Client: The target is human Neuralized-like protein 4 (NEURL4): TLEFLENHGKNILLSNGNRTATRVASYNQGIVVINQPLVPQLLVQVRIDFLNRQWTSSLVLGVITCAPERLNFPASACALKRAAWLLRGRGVFHNGLKICEKFGPNLDTCPEGTILGLRLDSSGGLHLHVNGVDQGVAVPDVPQPCHALVDLYGQCEQVTIVNP

The starting minibinder is: SKYRVTIEVEGDPEALKRVALMIRWIAEKLGLKVEIEVKDGKLRITFEGLSEELAKELAEYLKLLAEDWGLKVEVKIEES

Here is the predicted structure of the unmutated complex.
């Protein structure tokens, strides 16, 4: 069963059998990680449950390629300098470096109810899905094992794993 | 001034192949010219024509990238 790991950002409260993550303070310290590594047959899906449009930026979505159980998370995912491939706004970031200016939809404008998905293809390419629609390959080869990560940043205050 | 970053990477042959392809992809996305060659079972990767700031940032980035794939890496920055 897919769940968020108990190792998470300091401002996160887990509920709903660890399938729902809520950021309960501030605008940051909201990193959560999915407990199972991505494999080609697995599409990890999270729904945006609650947004606070007071903030201009929203969630970051991506993967980490290091073991997540003992990792010390920074205040935000974009401060990760190692083992991280991230989607923020329309950009693709790797270990703090912006690699691509424009990929997929702008995550900062996704409304409540949006279902965001991540999966690997058979070549190790990372795909983003939005409301069931494959947006293509964001990153051509991600080292395995890797785990899906969501940073409940700024606008994004709650997400739920909606995998069956 | 212009700078050159050279890294030499060694380790598992499959990891070397994947890292080489990833570095070429990254170079393309950043608009940088890269030379990648194999010498004595090591991968040598060279970026030319860099500002000092980008050379330092890229060197650190490439070192950590290679280490994330479990590879041994040595990095050199030179003014060119």
């Amino acid at each position: 069963t897919l769940e968020f790991l108990e190792n998470h950002g300091k401002n996160i409260l887990l509920s709903n059998g660890n399938r729902t993550a809520t950021r309960v303070a501030s605008y940051n310290q909201g990193i959560v990680v999915i407990n199972q590594p991505l494999v080609p047959q697995l599409l990890v899906q999270v729904r945006i449950d609650f947004l606070n449009r007071q903030w201009t930026s929203s969630l970051v979505l991506g993967v980490i390629t290091c073991a997540p159980e003992r990792l010390n998370f920074p205040a935000s995912a974009c401060a990760l300098k190692r083992a991280a491939w991230l989607l923020r706004g329309r950009g693709v970031f790797h270990n703090g470096l912006k690699i691509c200016e424009k990929f997929g939809p702008n995550l900062d404008t996704c409304p409540e109810g949006t279902i965001l998905g991540l999966r690997l293809d058979s070549s190790g390419g990372l795909h983003l899905h939005v409301n069931g629609v494959d947006q293509g390959v964001a990153v051509p080869d991600v080292p395995q094992p890797c785990h899906a990560l969501v940073d409940l940043y700024g606008q994004c205050e709650q997400v739920t794993i909606v995998n069956p | 001034s212009k700078y050159r970053v050279t890294i030499e990477v060694e380790g598992d042959p499959e990891a070397l192949k994947r890292v080489a392809l990833m570095i070429r992809w990254i170079a393309e996305k950043l608009g940088l010219k890269v030379e990648i060659e194999v010498k004595d079972g090591k991968l040598r990767i060279t970026f030319e024509g860099l500002s000092e700031e980008l050379a330092k940032e890229l060197a650190e980035y490439l070192k950590l990238l290679a280490e994330d794939w479990g590879l041994k890496v040595e990095v050199k920055i030179e003014e060119s």

Consultant: All structures and binding changes here come from a model's prediction of each variant's interface, not from measurement.

Client: What happens with F47->I and L64->M in the binder?

Consultant: They are expected to make little difference, so the starting design stays. On binder helix 2, M64 keeps leucine's contact with target R82 and also reaches target K81. Position 47, on strand 3, has no steady target contact either way. Elsewhere, binder W25 gains target V139, while binder L65 loses target H94.

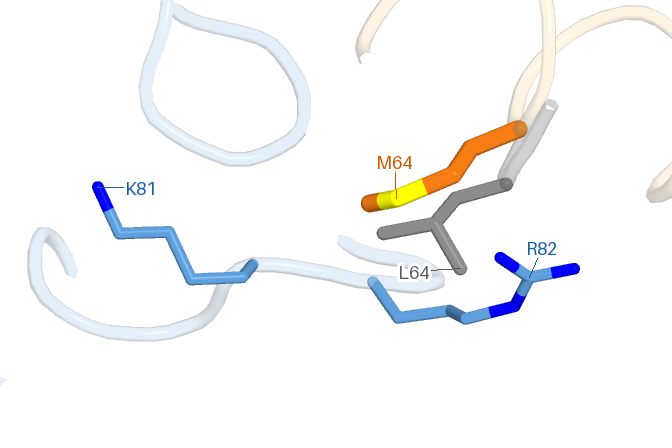
The L64->M swap beside target K81 and R82, with the old side chain gray, the new one orange and target residues blue. Throughout, dashed lines are the polar contacts of just the one model drawn; the description keeps to bonds found in a majority of the models.

Client: What about M22->H with W25->F, on helix 1?

Consultant: That pair is expected to hurt and is dropped. Binder M22 lies against target W85, P140 and D141; histidine keeps only W85, though it adds a hydrogen bond to target H94. The smaller ring at 25 holds target P140 but loses I99. The pose shifts, and binder R18 loses its salt bridge to target D141. Reduced nonpolar coverage may be the cause.

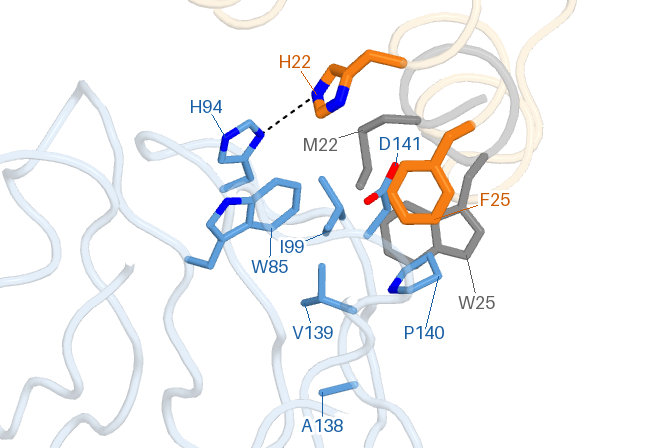
M22->H and W25->F among target W85, H94, I99, P140 and D141.

Client: And M22->W with F47->I?

Consultant: This variant is expected to help, and it becomes the best design so far. Tryptophan gives up target W85 and D141, keeps P140, and spreads over H94, I99 and V139. A broad ring plausibly suits this largely nonpolar patch. Binder I47 still has no lasting target contact, though an indirect contribution is possible.

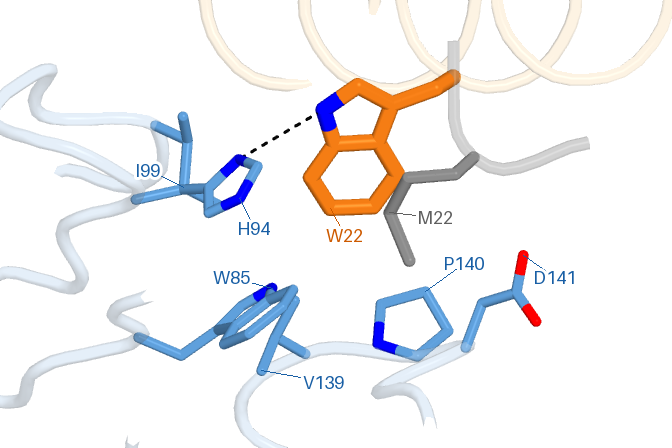
M22->W with target W85, H94, I99, V139, P140 and D141.

Client: From there, how do W22->M and L54->F fare?

Consultant: They are expected to hurt, so the best design so far stands. Methionine returns to target W85 and D141, giving up H94, I99 and V139. On helix 2, F54 rests against target L97, which leucine only grazes. Either swap could be responsible.

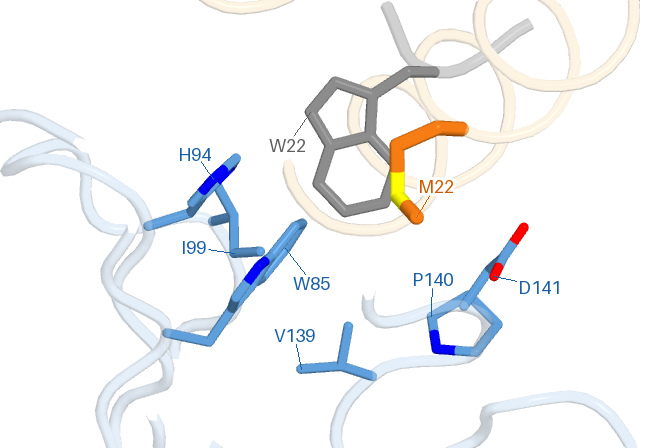
W22->M beside target W85, H94, I99, V139, P140 and D141.

Client: Suppose W22->M comes with L64->I instead.

Consultant: Together they are expected to help slightly, and both carry forward alongside I47. M22 makes the same trade as before, while I64 meets target R82 where leucine only brushes K81. Binder K29 also gains target I99, and binder L65 regains target H94. The same swap at 22 thus accompanies opposite outcomes, suggesting that its partner matters.

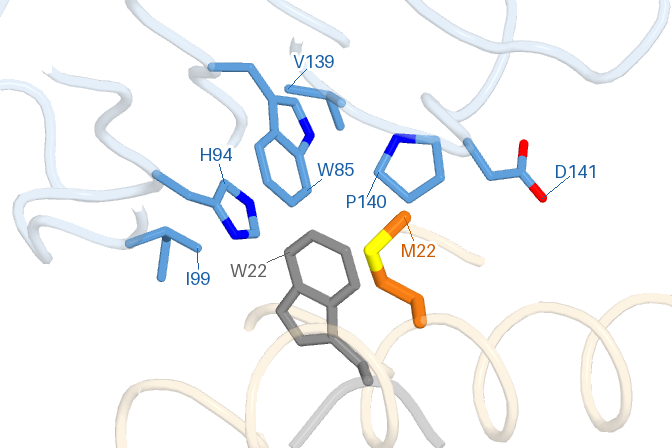
W22->M in this variant, with target W85, H94, I99, V139, P140 and D141.

Client: What do K29->R and I64->L do?

Consultant: These swaps are expected to hurt, and neither is kept. On helix 1, arginine touches target C100 in place of I99, although binder L30 picks up I99. Leucine at 64 loses target R82. The cost could lie on either helix.

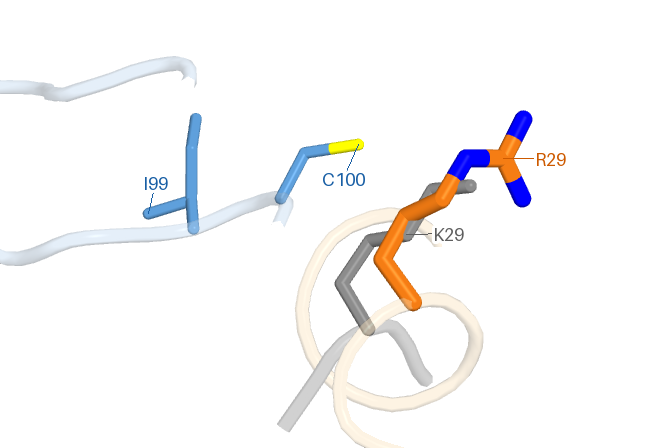
K29->R near target I99 and C100.

Client: How about L21->R with I64->L?

Consultant: Predicted binding is about the same, so the best design so far is unchanged. L21, on helix 1, has no regular partner, whereas arginine pairs its positive charge with target D141. L64 holds on to target R82 this time. A new salt bridge need not bring a net gain, perhaps because both charges must shed some water to meet.

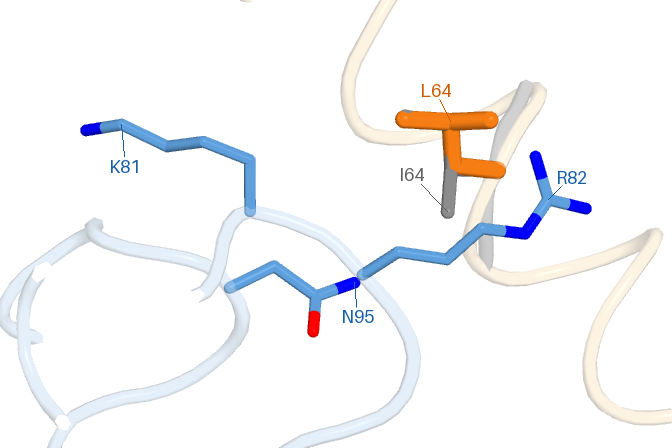
I64->L with target K81, R82 and N95.

Client: And I64->W alone?

Consultant: It is expected to hurt badly and is discarded. Isoleucine sits against target R82, but with tryptophan the binder cannot be placed reliably at all. This lone swap suggests that the site has too little room for such a large ring.

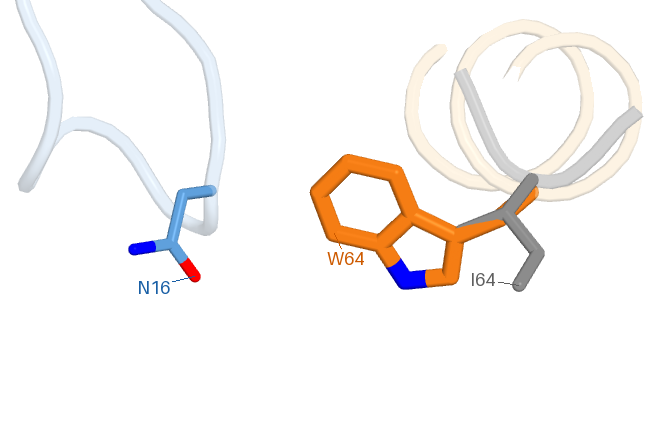
I64->W and target N16, with the earlier binder overlaid on this variant's pose.

Client: What comes of M22->L with I64->L?

Consultant: The combination is expected to hurt, so it is set aside. L22 touches target W85 but misses P140 and D141, and L64 loses target R82. Branched leucine may lack the reach of methionine's longer, flexible chain, though the two swaps cannot be separated here.

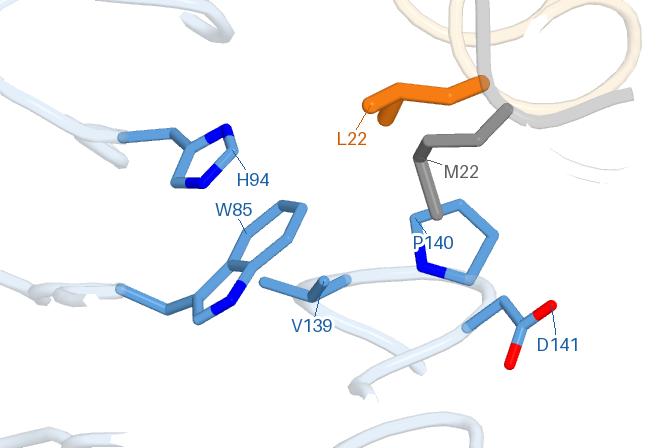
M22->L among target W85, H94, V139, P140 and D141.

Client: What if I64->L is paired with L65->F?

Consultant: That is expected to help, giving a new best design so far. On helix 2, L64 keeps target R82 and F65 keeps target H94, while binder W25 gains target W85. The partners change little, but an aromatic ring may fit against histidine better than leucine does.

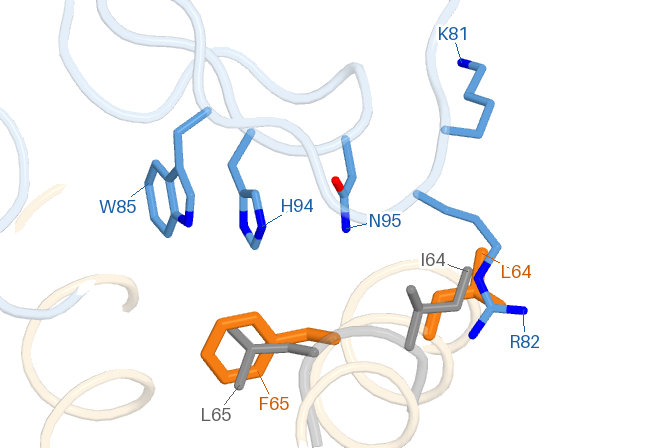
I64->L and L65->F beside target K81, R82, W85, H94 and N95.

Client: Then K2->R with F65->L?

Consultant: This variant is expected to hurt a great deal, so K2 and F65 stay. Binder position 2, in a loop, has no stable target contact with either residue. L65 touches target W85 and H94, but binder W25 loses target W85, binder K29 loses target I99, and binder Y61 no longer nestles against target N95. I infer that F65 helps seat its neighbours, although an effect of R2 is not excluded.

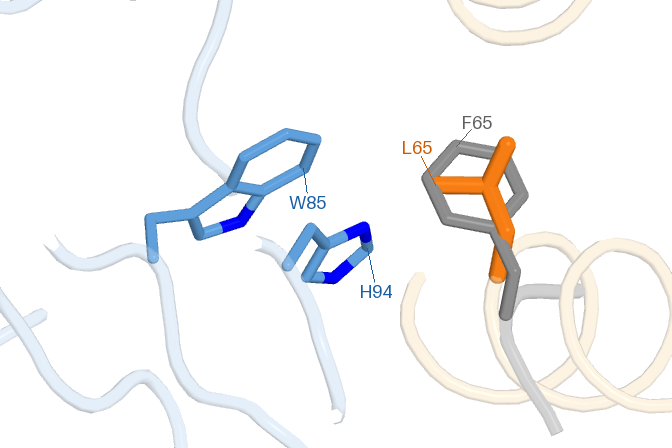
F65->L with target W85 and H94.

Client: How do R18->Y and L30->M compare?

Consultant: They are expected to help, and both helix 1 swaps are adopted. Tyrosine replaces the salt bridge to target D141 with a hydrogen bond to its backbone, and lies against D141 and P143. M30 settles onto target L97 and I99, which leucine only skims. Closer packing at one or both sites probably outweighs the lost charge pair.

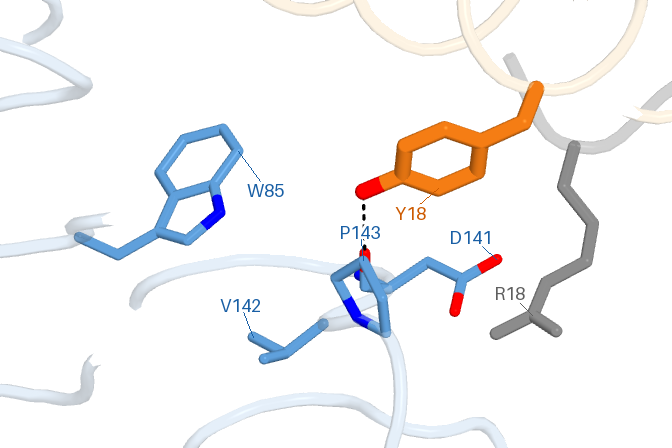
R18->Y near target W85, D141, V142 and P143.

Client: What follows from combining M22->L, D68->E and S80->E?

Consultant: The trio is expected to hurt severely, and none is retained. Beforehand, binder M22 covers target W85 and P140, D68 on helix 2 leans on target R82, and S80, at the binder's tail, has no regular partner. Afterwards the binder's placement is too uncertain to read any new contacts, so they cannot show which swap is responsible.

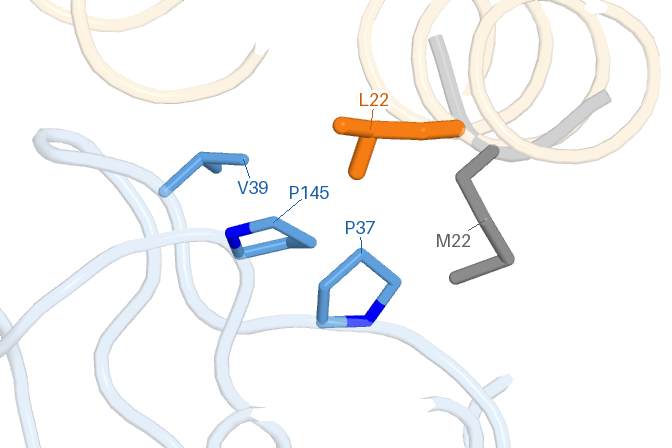
M22->L with target P37, V39 and P145, with the earlier binder overlaid on this variant's pose.

Client: What about L21->R together with L58->M?

Consultant: These are expected to help, and they join the best design so far. R21 again forms a salt bridge with target D141, while M58 on helix 2 turns a marginal contact with target L97 into a steady one. With binder R18 gone, R21 may no longer compete for D141, which would fit its earlier neutral result. The gain could equally come from M58.

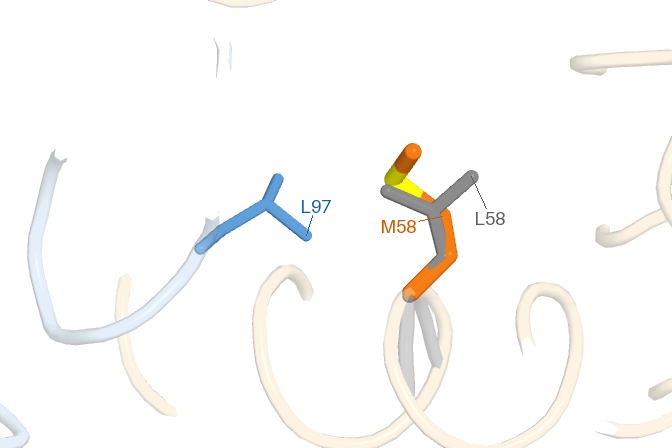
L58->M beside target L97.

Client: And E57->S by itself?

Consultant: It is expected to hurt slightly, so glutamate remains. Binder E57, on helix 2, rests on target L97, and serine loses that contact. Even a charged residue can pack through the carbons of its side chain, and serine is probably too short to do so here.

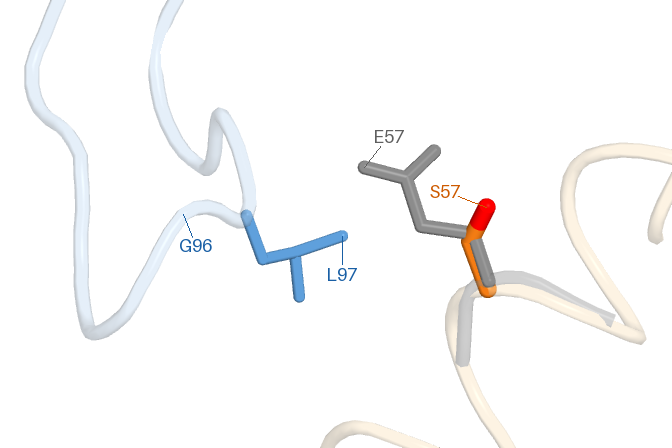
E57->S near target G96 and L97.

Client: How does M22->L do with G31->R?

Consultant: The pair is expected to hurt, leaving the best design so far as it is. Leucine once more holds target W85 but misses P140. Binder position 31, in a loop, makes no lasting target contact before or after, yet its neighbour M30 loses target L97. Leucine's shorter reach is a likely cause, though replacing a flexible glycine could also disturb the loop.

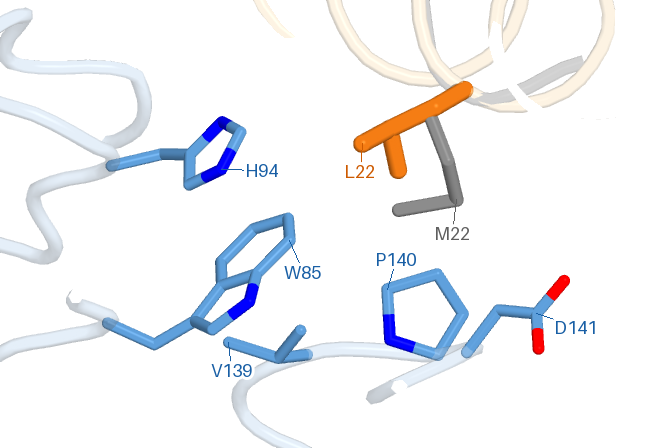
M22->L beside target W85, H94, V139, P140 and D141.

Client: What is the effect of F65->L with D68->E?

Consultant: Together they are expected to hurt, and neither carries forward. L65 only brushes target H94 and N95, whereas phenylalanine sits against H94. E68 gives up the salt bridge to target R82, while still touching it, and forms hydrogen bonds to target N95 and the backbone of A83. Binder M22 also loses target P140. Both variants that remove F65 fare worse, which points toward the missing ring.

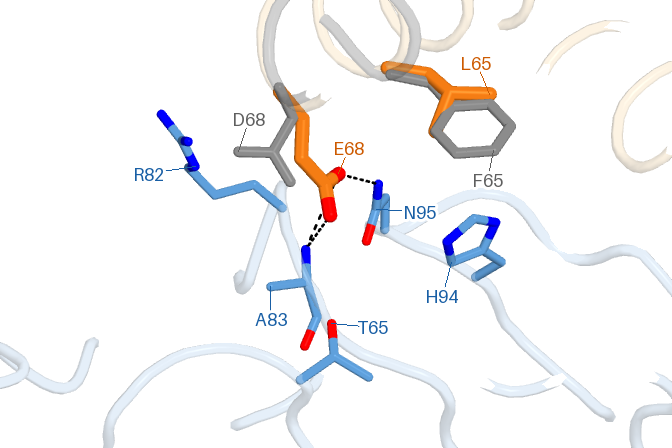
D68->E and F65->L with target T65, R82, A83, H94 and N95.

Client: And K63->E with D68->E?

Consultant: This pairing is expected to help and becomes the best design so far. E68 leaves target R82, lies against A83, and again hydrogen bonds to the A83 backbone and N95. Glutamate's extra carbon may let it reach those partners more comfortably. Binder position 63, on helix 2, has no steady contact either way, but reversing its charge could suit the positive target K81 and R82 from a distance. Neither swap can take sole credit, and the earlier E68 variants may suffer from losing M22 or F65.

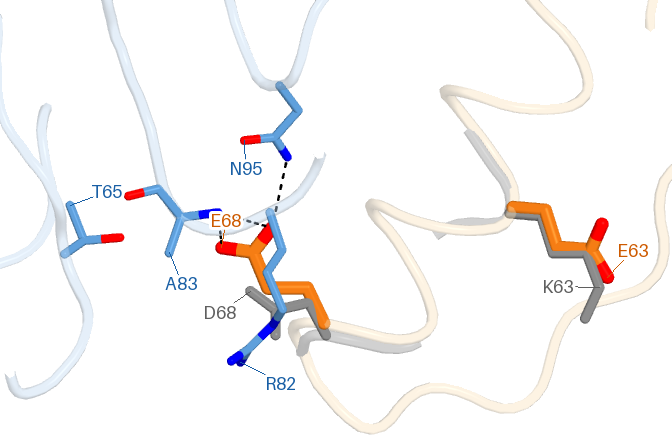
D68->E and K63->E with target T65, R82, A83 and N95.

Client: Which design is best overall?

Consultant: That last variant, which is predicted to bind far better than the start and has a confidently modelled interface. It carries R18->Y, L21->R, L30->M, F47->I, L58->M, K63->E, L65->F and D68->E.

Its sequence is: SKYRVTIEVEGDPEALKYVARMIRWIAEKMGLKVEIEVKDGKLRITIEGLSEELAKEMAEYLELFAEEWGLKVEVKIEES

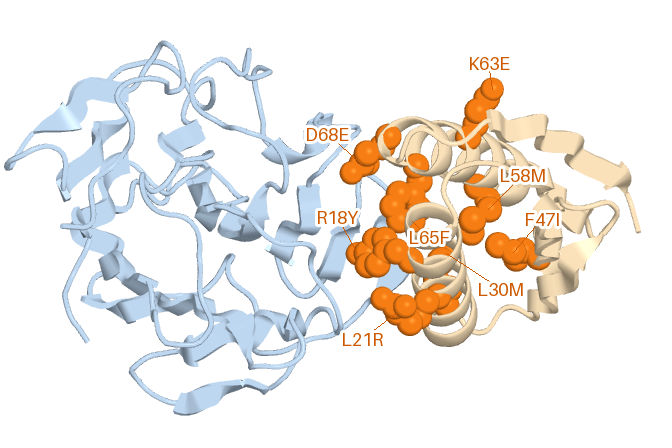
The whole final complex, with the target pale blue, the binder pale orange and side chains that differ from the start as orange spheres.

Client: So what does this target want from a binder?

Consultant: The predictions favor two helices covering a largely nonpolar surface, with polar contacts at its edges. On binder helix 1, position 22 needs a long or broad nonpolar side chain, methionine or tryptophan, that reaches target P140. Binder W25 and I26 add coverage of target W85, I99 and V139, while binder M30, E57 and M58 gather around target L97. On helix 2, the aromatic Y61 and F65 meet target H94, and binder W69 rests on target P143.

At the edges, the favored design has tyrosine at 18 bonding to the backbone of target D141, arginine at 21 pairing with its charge, and glutamate at 68 bonding to target A83 and N95. Position 64 accepts a medium-sized nonpolar residue.

The predictions argue against tryptophan at 64 and, mildly, serine at 57. They also disfavor leucine at 22, histidine at 22 combined with phenylalanine at 25, and losing the ring at 65, although those lessons come from combined swaps and are less certain.